Biochemist: A tryptophan stands out on the target helix that this minibinder faces. The target is a DUF4288 domain-containing protein, and the binder has 88 residues.

Target sequence: MTKLPEGMNWYLAKLVYQIVTGEGRHMPQFDIQYRLIRAEDTSWALEKAQILGKMGETSFSNVKNELVRWKFLAVEDISRIASLDDGEQVYGQIVEPGDPGEYVAMTRAKARRILEARAIGE

Starting binder: MSKLLEFILDLLRLLFGFFDEDEAKALAEFFMGILKSGFNDEEGKKEFLELFKAFMKPFGIDFTDEQVEHFYNTVKKRLEKEEKKEEQ

How should I read the outcomes?

Structural biologist: Structures and outcomes alike are computed, with no measurement behind them. Each design alters the best binder so far, the working design, and is compared with it.

Biochemist: What happens with F7M and L14E, in the binder's first helix?

Structural biologist: Computed binding drops sharply. Beforehand, binder Phe7 rests against the target's tryptophan, Trp44, and binder Leu14 against target Lys48 and Leu52. The new design cannot be placed reliably, so its contacts are unknown. A charge beside nonpolar Leu52 may be costly, but the two changes are not separated.

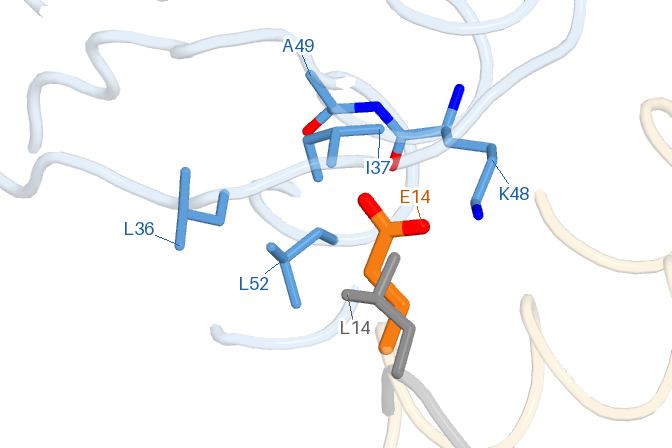
L14E laid onto the earlier pose near target Lys48 and Leu52, with the old side chain gray, the new one orange and target residues blue. Here and below, any dashes link polar atoms that lie close in one sampled model; some don't hold up in repeat predictions, and the text doesn't count them.

Biochemist: And F7L with L14M?

Structural biologist: Predicted binding is greatly improved, and this becomes the working design. Binder Leu7 still meets target Trp44, and Met14 still meets target Lys48 and Leu52. Nearby, binder Leu11 gains target Trp44 and Ile51, and binder Leu15 also reaches Ile51. Some contacts go, including binder Asp10's salt bridge to target Arg38 and binder Phe71's contact with Ile51. Together, the smaller leucine and flexible methionine may let the helix settle more snugly.

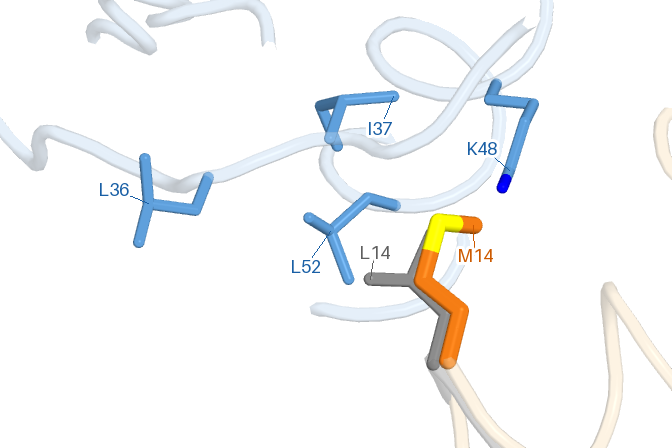
L14M beside target Leu36, Ile37, Lys48 and Leu52.

Biochemist: What about M14F with F71L?

Structural biologist: Computed binding goes far down. Binder Phe14 keeps target Leu52 but loses Lys48, which binder Leu11 also stops touching. In the fourth helix, Leu71 keeps target Met55 and adds Ile51. A rigid ring at 14 may unsettle the first helix, though shrinking residue 71 could also matter.

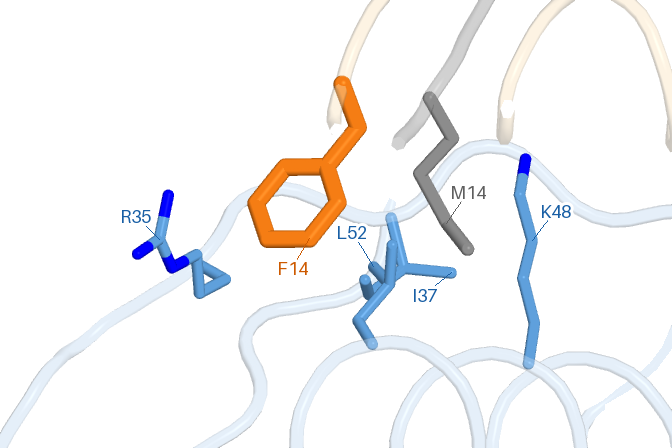
M14F beside target Arg35, Ile37, Lys48 and Leu52.

Biochemist: What does L11V do alone?

Structural biologist: It greatly reduces predicted binding. Leu11, in the binder's first helix, touches target Trp44, Lys48 and Ile51, whereas valine only grazes Ile51. Both are hydrophobic, so leucine's longer reach is probably what counts.

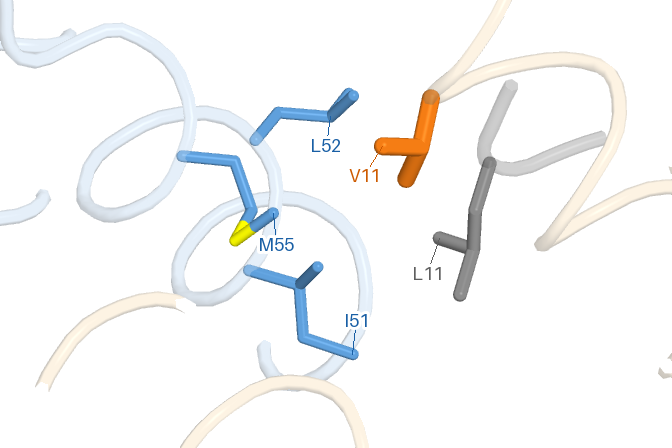
L11V, with the old binder laid onto the new pose, near target Ile51, Leu52 and Met55.

Biochemist: How do F63M and E66R fare?

Structural biologist: Computed binding falls steeply. In the working design, loop residue Phe63 lies against target Met55, and Glu66, in the fourth helix, forms a salt bridge with target Lys54. No dependable arrangement emerges afterward. Arginine would put like charges together at Lys54, a plausible penalty, although losing the ring may contribute.

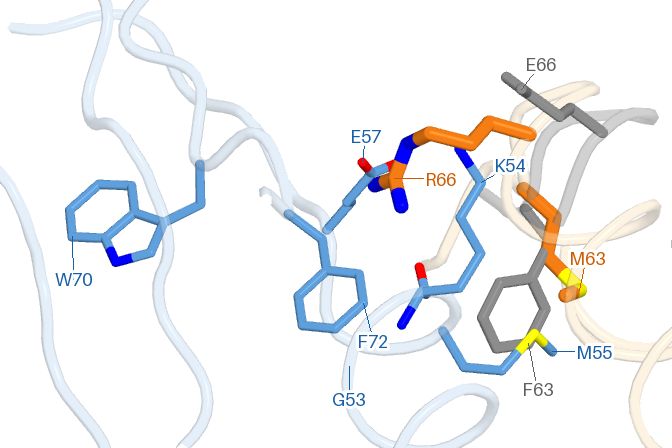
E66R and F63M laid onto the earlier pose near target Lys54, Met55 and Glu57.

Biochemist: And Q67R with K85W, both in the fourth helix?

Structural biologist: Predicted binding is much reduced. Binder Gln67 hydrogen-bonds to the target backbone at Lys54, Met55 and Glu57, while binder Lys85 only brushes target Glu40. The new complex is too uncertain to read. I suspect arginine cannot reproduce the amide's bonding geometry, but the tryptophan's share is unknown.

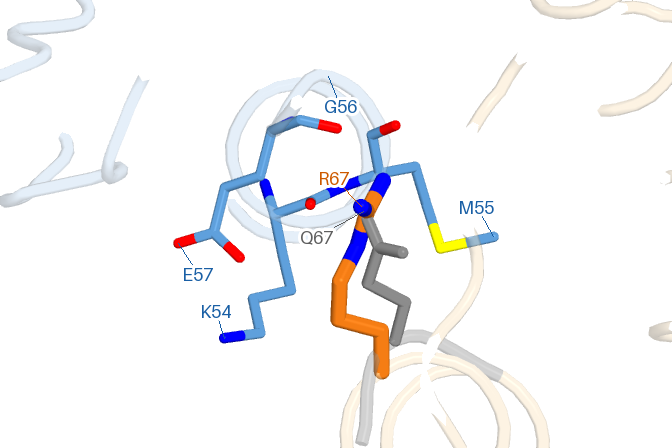
Q67R laid onto the earlier pose near target Lys54, Met55, Gly56 and Glu57.

Biochemist: What follows from H70R and R78D?

Structural biologist: A large fall in computed binding. On the binder's fourth helix, His70 contacts target Ile51 and Lys54, and Arg78 leans on target Trp44 while pairing with Glu40. The new contacts cannot be established, but either change could bring repulsion: arginine near Lys54, or aspartate near Glu40.

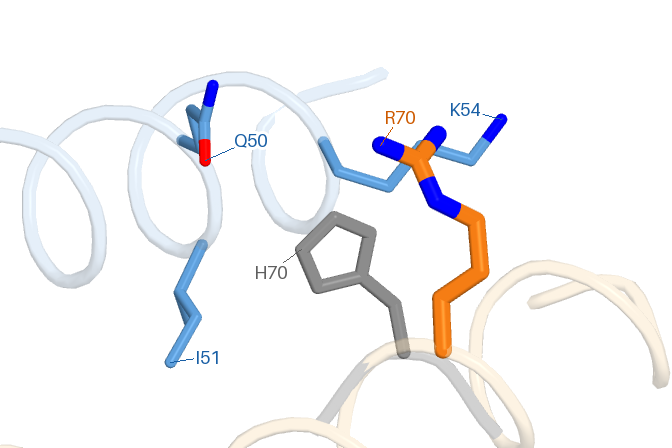
H70R laid onto the earlier pose near target Gln50, Ile51 and Lys54.

Biochemist: What about E23D and L51V?

Structural biologist: Predicted binding is essentially unchanged, so the working design stays. These positions, in the binder's second and third helices, make no consistent target contact before or after, which may be why conservative changes are tolerated.

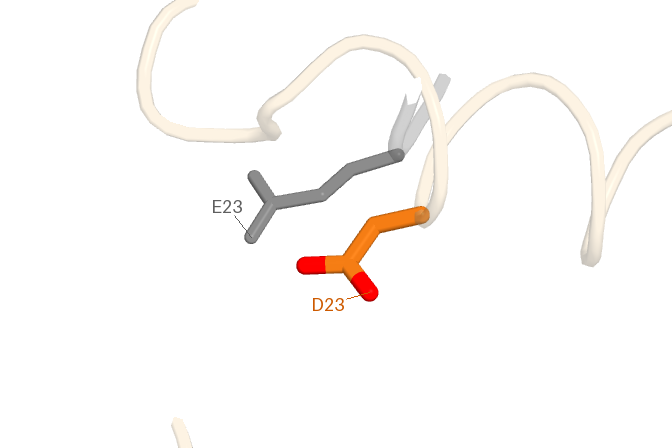
E23D, with the old binder laid onto the new pose and no target residue close enough to draw.

Biochemist: How does F71Y turn out?

Structural biologist: Computed binding goes down a long way. Binder Phe71 sits against target Met55, and with tyrosine the binder has no reliable placement. The added hydroxyl may lack room or a hydrogen-bond partner in that nonpolar spot.

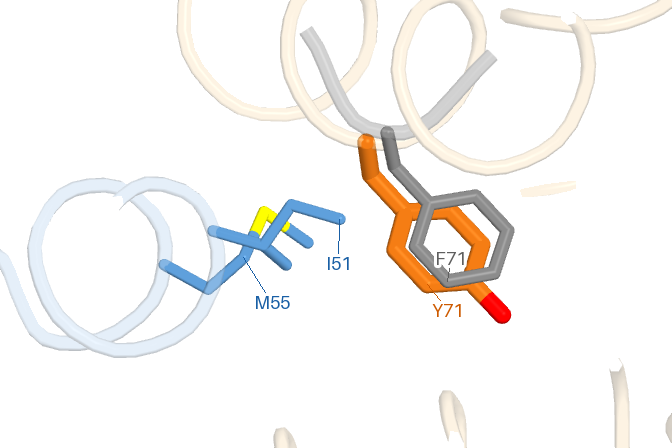
F71Y laid onto the earlier pose near target Ile51 and Met55.

Biochemist: And T74E with K77A?

Structural biologist: The pair strongly reduces predicted binding. In the binder's fourth helix, Thr74 nestles against target Trp44 and Ile51, while Lys77 has no persistent contact. The resulting interface is unresolved. Putting a carboxylate against those hydrophobic residues seems the likelier problem, though it is not isolated.

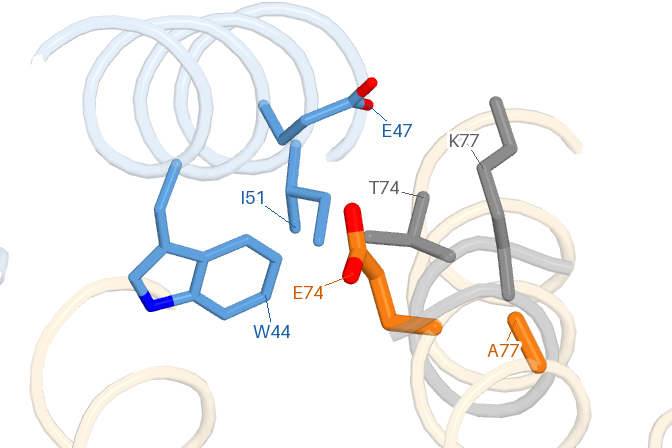
T74E and K77A laid onto the earlier pose near target Trp44, Glu47 and Ile51.

Biochemist: Back in the first helix, what does L15V do?

Structural biologist: Computed binding goes down. Binder Leu15 spans target Ile51, Leu52 and Met55, but valine retains only Met55. As at position 11, the shorter side chain appears to leave hydrophobic surface uncovered.

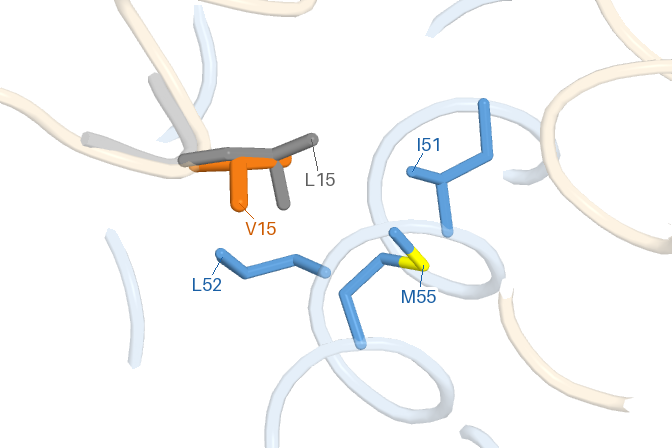
L15V beside target Ile51, Leu52 and Met55.

Biochemist: And F48V, in the binder's third helix?

Structural biologist: Predicted binding is reduced. Neither side chain keeps in contact with the target, yet binder Phe52 loses its contact with target Met55. The effect looks indirect: the larger ring may support residues that do reach the interface.

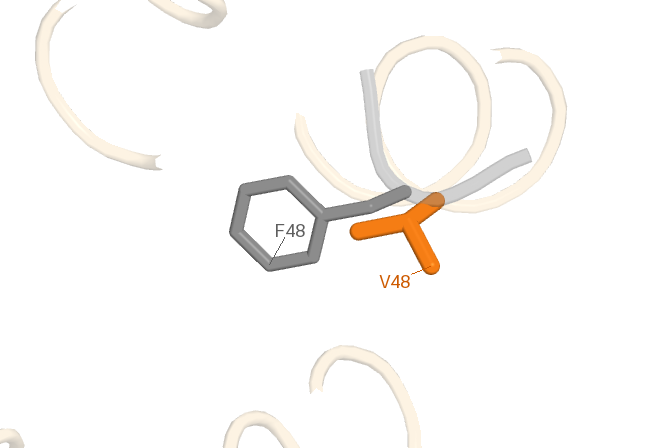
F48V, with no target residue close enough to draw.

Biochemist: What happens with F71W?

Structural biologist: Computed binding drops heavily. Phenylalanine's contact with target Met55 gives way to a complex too uncertain to describe. Tyrosine and tryptophan both add bulk and a polar group, so this binder position may have little tolerance for one or both.

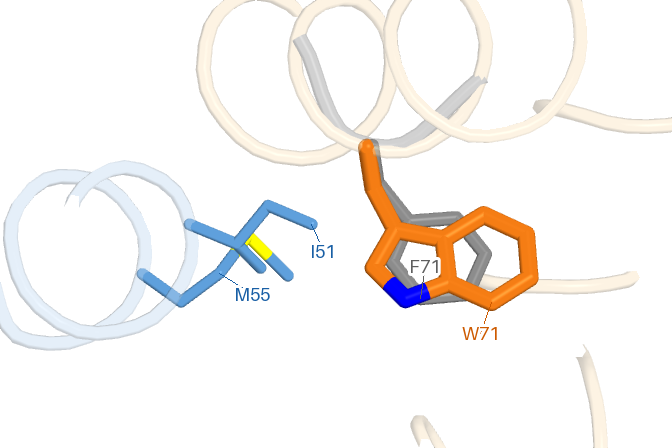
F71W near target Ile51 and Met55.

Biochemist: How about T74I with K77P?

Structural biologist: Predicted binding is far lower. Binder Thr74 touches target Trp44 and Ile51 beforehand, and no trustworthy contacts are available afterward. Although binder Lys77 has no lasting target contact, proline there could disrupt the helix. Alternatively, isoleucine and glutamate may both be too large for position 74.

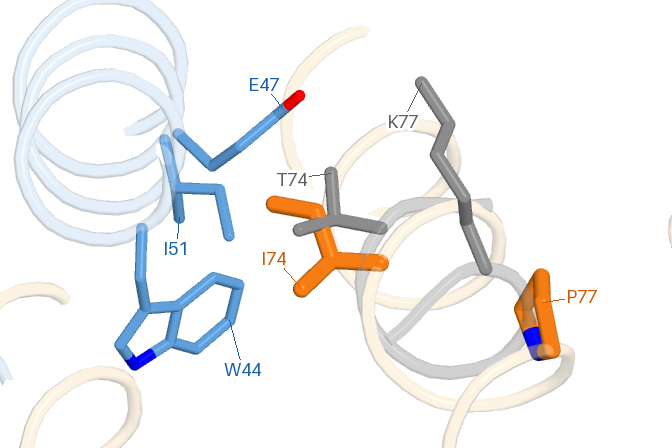
T74I and K77P laid onto the earlier pose near target Trp44, Glu47 and Ile51.

Biochemist: And Q67F on its own?

Structural biologist: Computed binding falls sharply. Binder Gln67 rests against target Lys54 and hydrogen-bonds to the backbone there and at Met55 and Glu57. With phenylalanine, the binder's placement is uncertain. The ring cannot make those bonds, and since the arginine design also fares poorly, this spot probably favors the size and geometry of glutamine's amide.

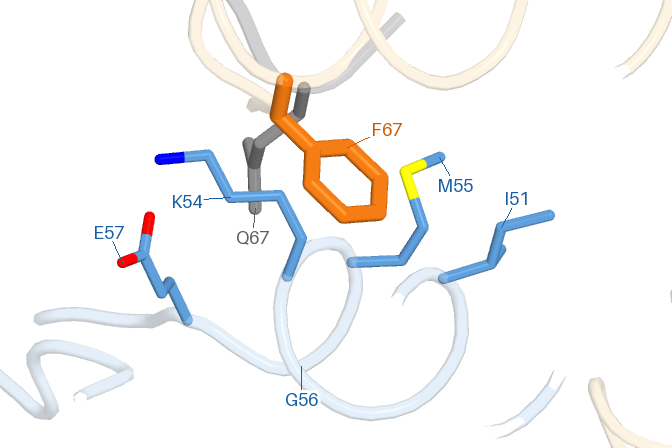
Q67F laid onto the earlier pose near target Lys54, Met55, Gly56 and Glu57.

Biochemist: What does H70F do?

Structural biologist: Computed binding goes up, and the change joins the working design. Binder Phe70 keeps histidine's contacts with target Ile51 and Lys54 and adds Gln50. A nonpolar ring probably suits the isoleucine and the hydrocarbon portions of its neighbors. Elsewhere, binder Asp10 gains a hydrogen bond to target Trp44 and contact with Lys48, and binder Arg78 gains a salt bridge to target Asp41. Binder Leu11 loses Lys48, and binder Thr74 loses Trp44.

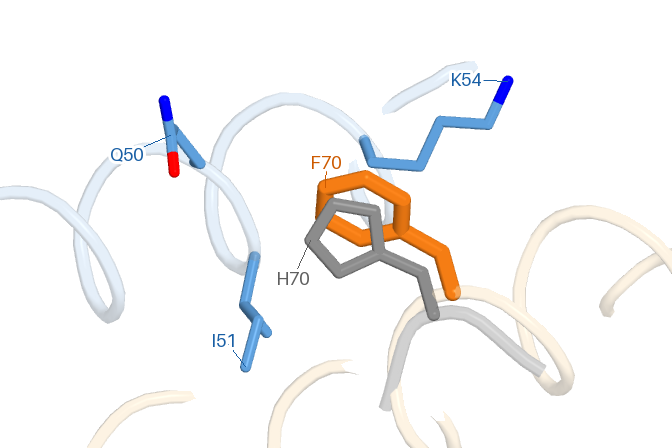
H70F beside target Gln50, Ile51 and Lys54.

Biochemist: Which design is best overall?

Structural biologist: The one carrying F7L, L14M and H70F. Its predicted binding is greatly improved over the start, and its interface is modelled with confidence.

Final binder: MSKLLELILDLLRMLFGFFDEDEAKALAEFFMGILKSGFNDEEGKKEFLELFKAFMKPFGIDFTDEQVEFFYNTVKKRLEKEEKKEEQ

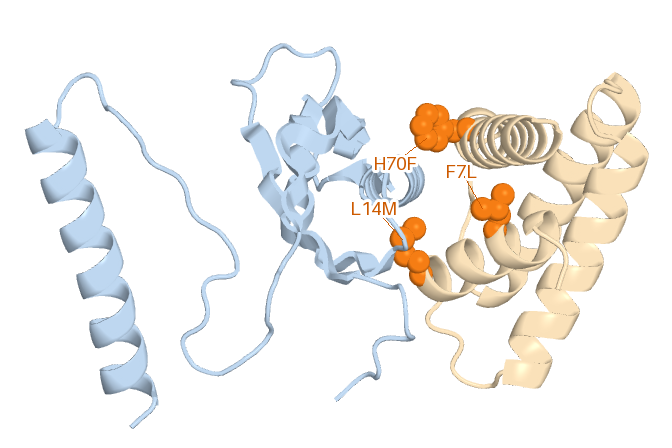
The whole final complex, with the target pale blue, the binder pale orange and the side chains changed by F7L, L14M and H70F as orange spheres.

Biochemist: So what does this target want from a binder?

Structural biologist: The predictions favor nonpolar cover over target Trp44, Ile51, Leu52 and Met55. The binder's first helix supplies aliphatic side chains with enough reach: Leu11, Leu15, and the jointly introduced Leu7 and Met14. Binder Phe52, Phe63 and Phe71 gather around target Met55, apparently with support from binder Phe48, while binder Phe70 and the small Thr74 lie against target Ile51.

Around that patch, the favored design has matching polar partners. Binder Gln67 offers its amide to the target backbone, binder Asp10 and Glu66 pair with target Lys48 and Lys54 respectively, and binder Arg78 pairs with target Asp41 and Glu47.

The predictions argue against shortening binder positions 11, 15 or 48 to valine, putting tyrosine or tryptophan at 71, or putting phenylalanine at 67. Less certainly, because those changes come in pairs, they also discourage a charge at 14, 70 or 74, a ring at 14, a reversed charge at 66 or 78, and proline within the fourth helix.